Target, a bacterial cellulose binding domain-containing protein (possibly a single domain of it): HMKIELKYKNGRTNVNTDTIYPMFTIVNKGNQKVKLSNIKIRYYYTKEGNASETFWCDYFTKGSSNVIGSFAKLNNDKNNANSYLEISFSDAAGEIGAGESVELSVGFAKNDWSQYNQKNDYSYSSSTTYFSWNKVTLYVSGKLVFGKEP

Starting binder, a nanobody: EVQLQASGGGFVQPGGSLRLSCAASGYTINSYGMGWFRQAPGKEREFVSAIFVIPNPATYYADSVKGRFTISRDNSKNTVYLQMNSLRAEDTATYYCAPLLRGGPSSSESEYAYWGQGTQVTVSS

Predicted starting complex, target first:
């Protein structure tokens, strides 16, 4: 039986910020390994303006080059989000074993260098220590396993 | 130990030019980037310019200095420069350089550390 916990902390807490910097720990609390290429994580925020965005990964336990980010709009901007970052992993990232934890530090910014206002973003928390945060979501093979969508 | 040495300040007349240097040791300027900040007497330290490396190499300038200041780097000397042209009295300040601690553009001094002594720039007739 699959049981995965997603922990979050905020790497840049300033309400007005050049970069949104979510940090995660993925904890496999189940008794079976899980392929990282089957995992997706979403961070929900409000994007102002039409500038494109760039994603990067500064650190991932299984290799930062294995972390992929993509941006999407929500059809419904209820609950303080009109966009999300979706984080996914390449096949080369491998697996999270039973009882294993992996850590991930990522960031994204608008390519015109305009700031975000993180106040009231659905996934925003000012916590600088990891905690179980249900306003970020994790999927395994397309099925929601942790968290609550906006 | 990370150490930054800013130099090149001095006294200059309005309209003049100065070139500041920031030599780093214990930090590779090609890691995340470097920023210049300045602090005038009685004011808070403010962002001037930065070179970012992550996600893509880029330069950024505060609105008050755009078109007048140019930031550059020499990776072989592990040094960042700030060319300051068309200087004005309001540019008078102590100028500090500091490394960016992680990826991503930022004009917030909280994302920089290892602040050195800075170098004084005085613009007066």
């Amino acid at each position: 039986h699959m049981k995965i916990e997603l922990k979050y902390k905020n790497g840049r807490t300033n309400v007005n910020t050049d970069t949104i910097y979510p940090m995660f720990t993925i904890v496999n609390k189940g008794n079976q390994k899980v392929k990282l290429s089957n995992i997706k994580i979403r961070y929900y925020y409000t994007k102002e303006g039409n500038a494109s965005e760039t994603f990067w990964c500064d650190y991932f336990t299984k290799g930062s080059s294995n972390v992929i980010g993509s941006f999407a709009k929500l059809n419904n901007d209820k609950n303080n989000a009109n966009s999300y970052l979706e984080i996914s992993f390449s096949d080369a990232a491998g697996e999270i074993g039973a009882g294993e934890s992996v850590e991930l530090s990522v960031g994204f910014a608008k390519n015109d260098w305009s700031q975000y206002n993180q106040k009231n973003d659905y996934s925003y928390s000012s916590s600088t220590t990891y905690f179980s945060w249900n306003k970020v979501t994790l999927y395994v093979s397309g099925k929601l396993v942790f968290g609550k969508e906006p | 130990e990370v150490q930054l040495q800013a130099s090149g300040g001095g006294f200059v007349q309005p309209g003049g030019s100065l070139r500041l240097s920031c030599a780093a040791s214990g930090y590779t300027i090609n890691s995340y980037g470097m920023g210049w900040f300045r602090q005038a007497p009685g004011k808070e330290r403010e962002f001037v310019s930065a070179i970012f490396v992550i996600p893509n190499p880029a330069t950024y300038y505060a609105d008050s200095v755009k078109g007048r200041f140019t930031i550059s780097r020499d990776n072989s000397k592990n040094t960042v420069y700030l060319q300051m042209n068309s200087l004005r009295a309001e540019d008078t300040a102590t100028y500090y350089c500091a490394p960016l601690l992680r990826g991503g553009p930022s004009s917030s001094e909280s994302e920089y550390a290892y602040w050195g002594q800075g170098t004084q720039v005085t613009v007066s007739s």

Residues are numbered sequentially along each chain, without an antibody numbering scheme. The structures and outcomes here are computed rather than measured, so read every effect on binding as a prediction.

The site spans target strand residues T54, W56, C57, D58, A109 and K110, and loop residues G11, R12, D18, T19, Y21, N111 and W113. Initially, the binder's CDR2 loop rests against target T54, W56 and W113. Its CDR3 loop hydrogen-bonds to several target residues, largely through its backbone, and forms a salt bridge with target R12.

Each step changes one binder residue in the parent, meaning the best design so far.

## Step 1: R102E

Would R102E, in CDR3, make a stronger or a weaker candidate for binding?

Result: Much weaker, the prediction suggests. Binder R102 hydrogen-bonds to the backbone of target G11 and lies against G11 and Y21. Glutamate might seem attractive beside target R12, but the variant has no reliable pose. Arginine's reach and hydrogen-bond donors probably outweigh the nearby like charge.

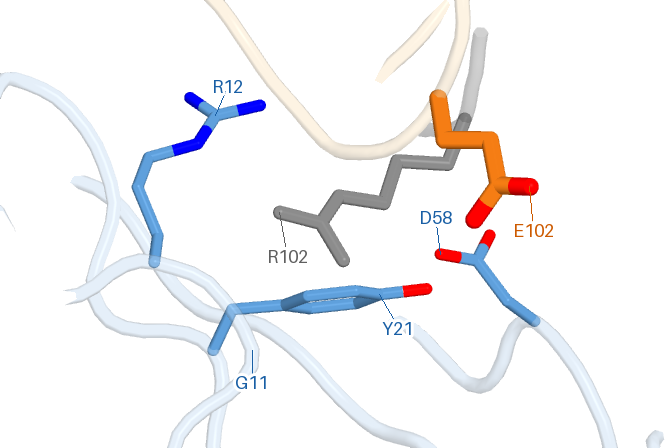
R102E near target G11, R12, Y21 and D58, with the old side chain gray, the new one orange and target residues blue. Only one of the repeated predictions is pictured each time, with dashes for its possible hydrogen bonds; the text goes by what most predictions agree on, which may be fewer bonds.

## Step 2: S106E

Does binding survive S106E, in CDR3, intact?

Result: No, it is predicted to weaken sharply. Binder S106 only grazes target R12 and D18, yet with glutamate the model cannot place the binder with confidence. A larger, negative side chain may be unwelcome beside D18.

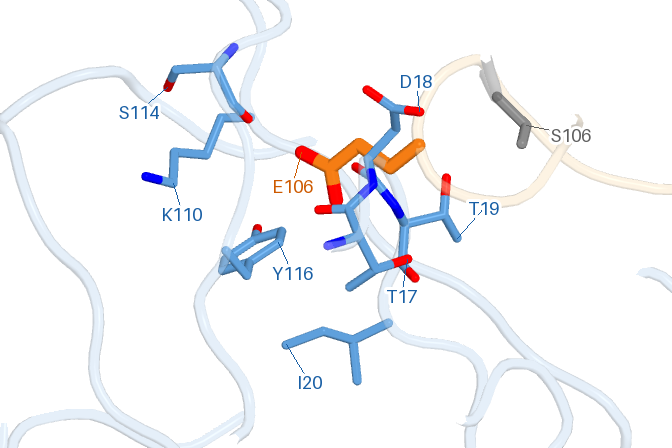
S106E overlaid on the parent's pose, near target D18, T19 and K110.

## Step 3: G104D

What happens to binding in the CDR3 variant G104D?

Result: It likely goes far down. The backbone of binder G104 hydrogen-bonds to target R12. Aspartate could in principle pair with that arginine, but no dependable pose emerges. The loop may need glycine's compactness or backbone freedom.

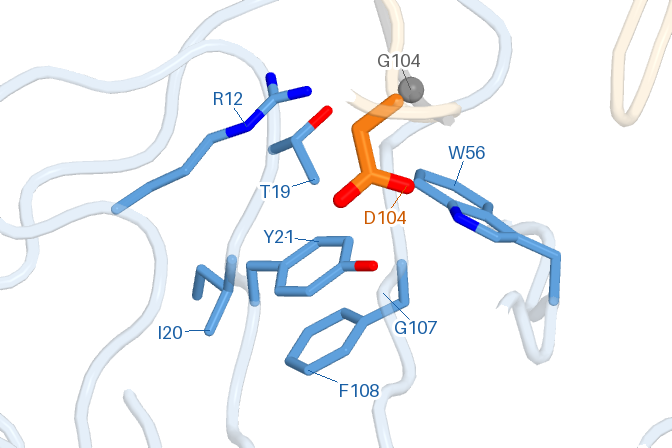
G104D overlaid on the parent's pose, near target R12, T19, Y21 and W56.

## Step 4: P55Y

Does P55Y, in CDR2, lose or gain affinity relative to the parent?

Result: Neither, by prediction. Binder P55 touches target T54 and W56, whereas tyrosine keeps only T54. Elsewhere, binder A58 leaves target W113, binder G103 and P105 lose backbone hydrogen bonds to target R12, and G103 gains one to target Y21. The larger ring seems tolerated without benefit, so proline stays.

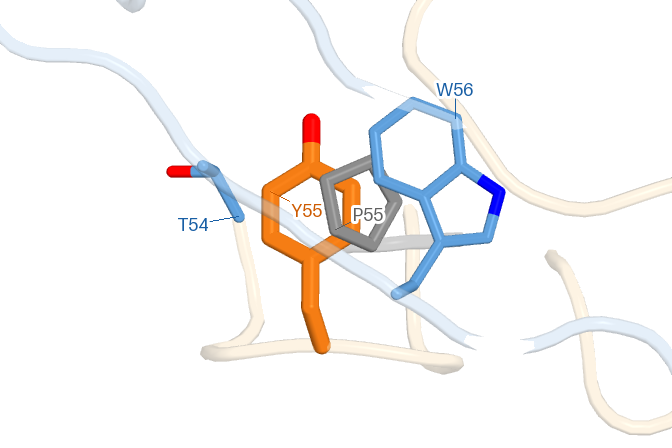
P55Y beside target T54 and W56.

## Step 5: G104M

What happens to binding when the binder carries G104M?

Result: It probably deteriorates, though less than with aspartate. The pose is again uncertain, so the backbone bond to target R12 cannot be confirmed. Since both a charged and a hydrophobic replacement fall short, the likely problem is having a side chain here at all.

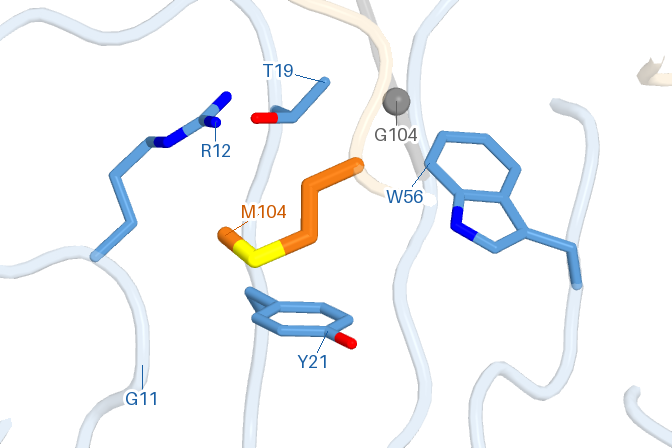
G104M near target G11, R12, T19, Y21 and W56.

## Step 6: S106N

Would the S106N variant be a stronger or a weaker candidate?

Result: Far weaker, it seems from the model. Serine's light touch on target R12 and D18 gives way to an unresolved pose. Asparagine is neutral, so charge alone cannot explain the trouble at this position.

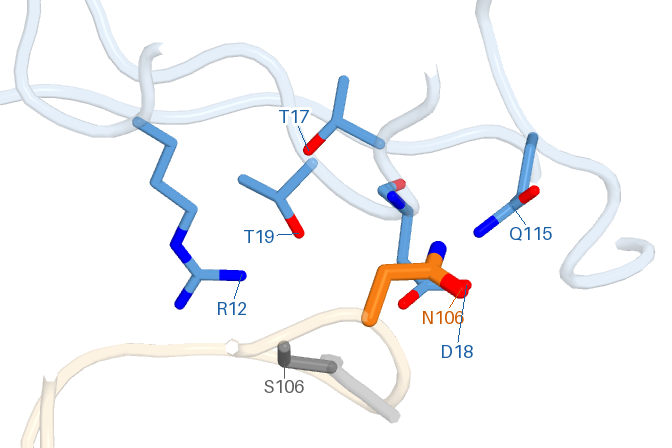
S106N overlaid on the parent's pose, near target R12, D18 and T19.

## Step 7: S106G

Does binding come through S106G intact?

Result: No, predicted binding falls steeply. Glycine cannot crowd target R12 or D18, yet it too leaves the pose in doubt. Serine's faint contacts do not explain this sensitivity. Its small polar side chain may help shape CDR3.

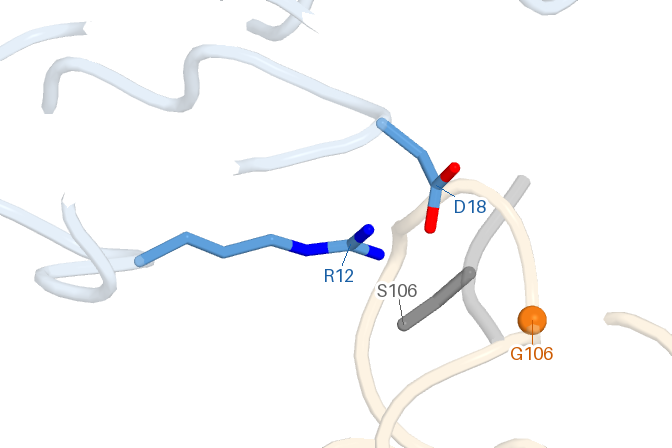
S106G overlaid on the parent's pose, near target R12 and D18.

## Step 8: L100K

What happens to binding with L100K, early in CDR3?

Result: It likely goes up, and this variant becomes the parent. Binder L100 has no lasting contact with the target, while lysine just brushes target Y21. Binder G103 gains a backbone hydrogen bond to Y21, G103 and binder P105 lose theirs to target R12, and binder R102 no longer sits near R12's like charge. The benefit may come from the loop settling differently, although step 4 shows similar backbone shifts without a gain.

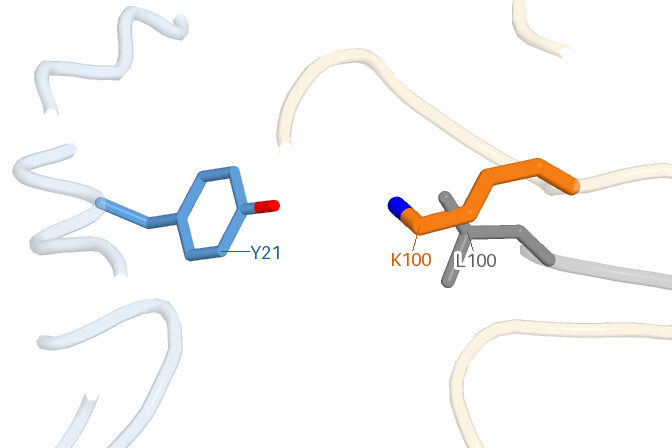
L100K beside target Y21.

## Step 9: N56T

Is affinity lost or gained when N56T, in CDR2, joins L100K?

Result: A large loss is predicted. Binder N56 makes only glancing contact with target T54 and N111, and the threonine variant has no trustworthy pose. Threonine branches close to the backbone, which might strain this loop, but the contacts offer no clear explanation.

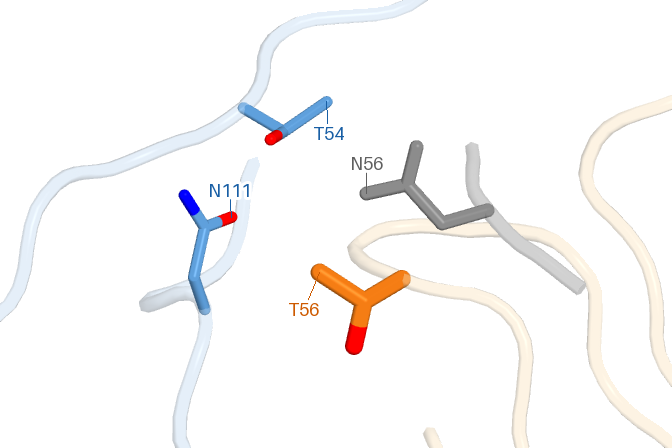
N56T near target T54 and N111.

## Step 10: P105R

What happens to binding when CDR3 carries P105R?

Result: It probably improves, and the change is carried forward alongside L100K. In the parent, binder P105 lies against target D18 and W113. Arginine keeps the W113 contact, and its long, positive side chain is well suited to an aromatic ring. Elsewhere, binder Y32 in CDR1 now touches target D58 and hydrogen-bonds to its backbone, while binder P55 reaches W113. Part of the gain may therefore be indirect.

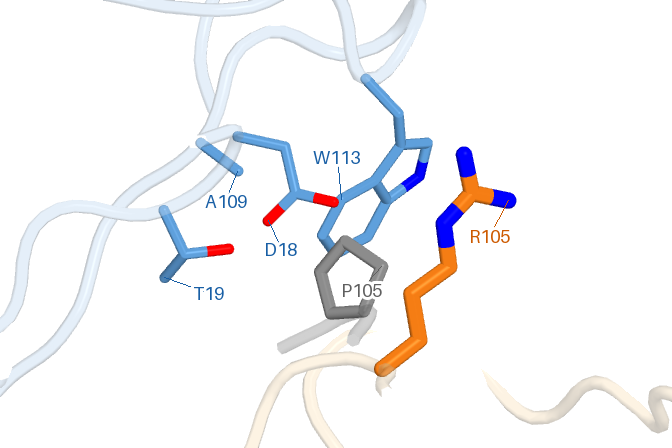
P105R near target D18, T19, A109 and W113.

## Step 11: I54N

Would I54N, in CDR2, give a stronger or a weaker candidate?

Result: Weaker, going by the prediction. Binder I54 nestles against target W56, whereas asparagine finds no consistent partner. Neighbouring binder P55 also loses target T54 and W113. A hydrophobic side chain on the tryptophan appears to hold this stretch of CDR2 in place.

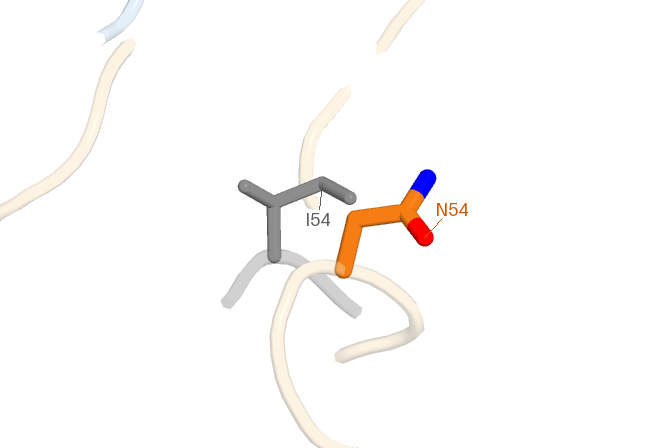
I54N with the parent overlaid on the variant's pose, and no target residue close enough to be drawn.

## Step 12: K100N

Does binding hold up intact under K100N?

Result: No, it is expected to weaken greatly. Binder K100 only skims target Y21, too little to explain why asparagine leaves no convincing pose. With leucine workable and lysine better, the position may need a longer, partly hydrocarbon side chain to support CDR3.

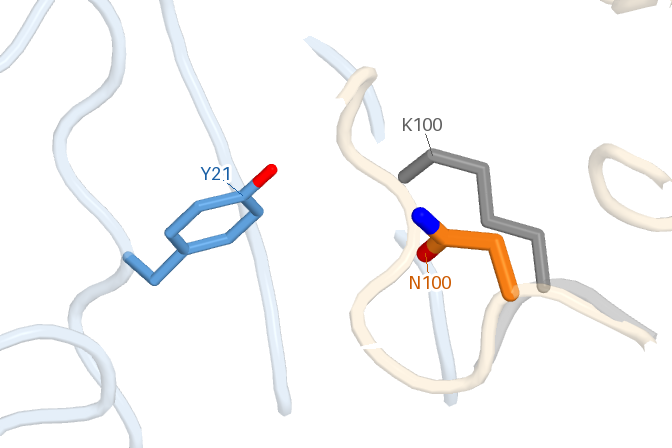
K100N overlaid on the parent's pose, near target Y21.

## Step 13: R105N

What happens to binding in the R105N variant?

Result: It likely goes down. Both side chains rest on target W113, so the contacts alone do not separate them. Arginine may cover the ring better, and its charge may suit nearby target D18, advantages that both asparagine and proline would lack.

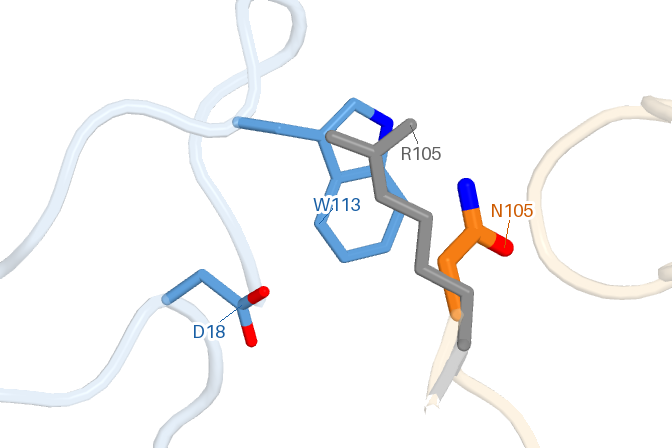
R105N beside target D18 and W113.

## Step 14: E111N

Compared with the parent, does the CDR3 variant E111N gain or lose affinity?

Result: It loses predicted affinity. Binder E111 forms a salt bridge with target R12, which neutral asparagine cannot do. The binder adopts a different pose, with the new side chain only grazing target W113. The charge pair probably helps set the binder's orientation.

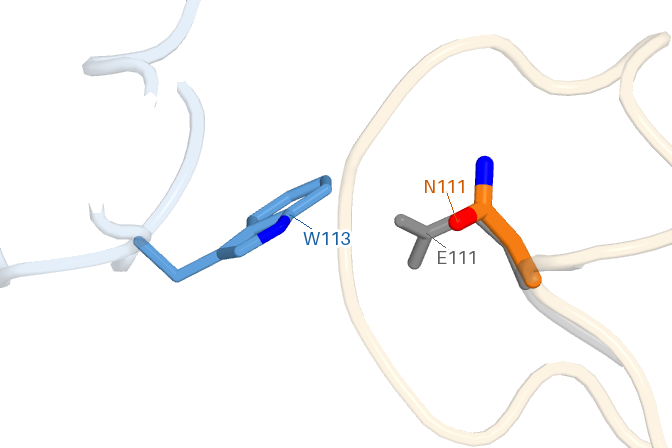
E111N near target W113, with the parent overlaid on the variant's pose.

## Step 15: N56T

What happens to binding when N56T is added to the parent carrying L100K+P105R?

Result: It probably improves, and the change is kept. Here binder N56 has no stable target contact. Threonine hydrogen-bonds to the backbone of target N111, and its own backbone bonds to target W113, although binder Y32 gives up its packing and its bond to the backbone of target D58. The parent differs from that of step 9 only by P105R, which may position CDR2 so that threonine can reach these partners.

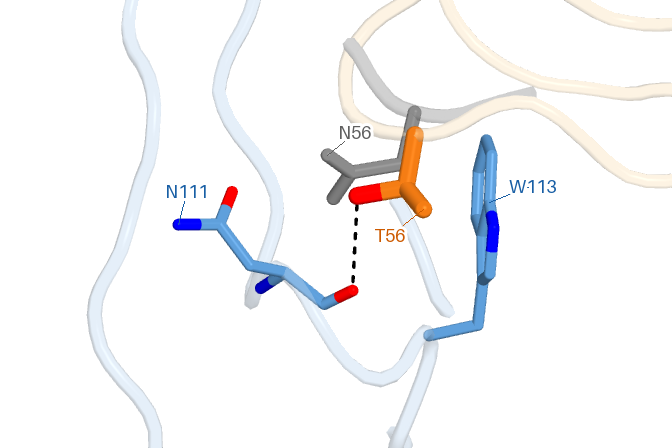
N56T beside target N111 and W113.

## What this target wants

The best design overall carries N56T+L100K+P105R. It is predicted to bind far better than the start, with a confidently modelled interface.

Final binder: EVQLQASGGGFVQPGGSLRLSCAASGYTINSYGMGWFRQAPGKEREFVSAIFVIPTPATYYADSVKGRFTISRDNSKNTVYLQMNSLRAEDTATYYCAPKLRGGRSSSESEYAYWGQGTQVTVSS

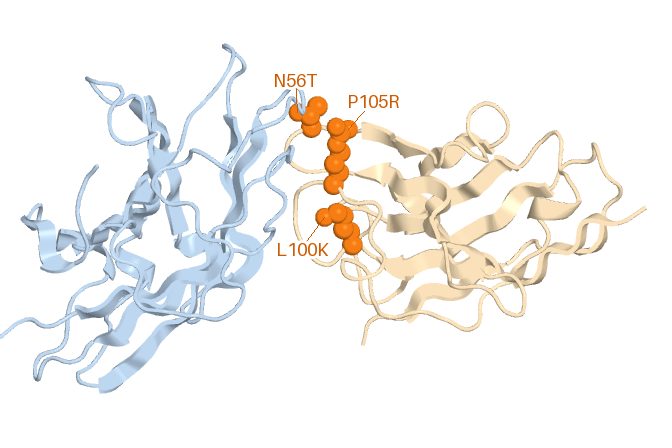
The whole final complex, with the target pale blue, the binder pale orange and the side chains that differ from the start as orange spheres.

The predictions favor hydrophobic cover for the target's tryptophans. Binder I54 lies on target W56, binder P55 spans target T54, W56, A109 and W113, and binder A58 adds to the contact with W113. Threonine at binder position 56 supplies hydrogen bonds to target N111 and W113, but is favored only with R105 present.

They also favor well-placed charges in CDR3. In the final model, binder R105 rests on target W113, forms a salt bridge with target D18 and bonds through its backbone to target R12. Binder E111 pairs with R12. Binder R102 bonds to the backbone of target G11 and lies against target Y21 and D58, despite R12's like charge nearby. The backbone of binder G103 bonds to Y21 and D58, and binder Y32 also hydrogen-bonds to D58.

Binder K100, G104 and S106 are preferred too, probably for shaping the loop. The predictions argue against adding a side chain at binder position 104, replacing S106, reversing the charge at 102, neutralizing 111, or putting short, polar asparagine at 54, 100 or 105.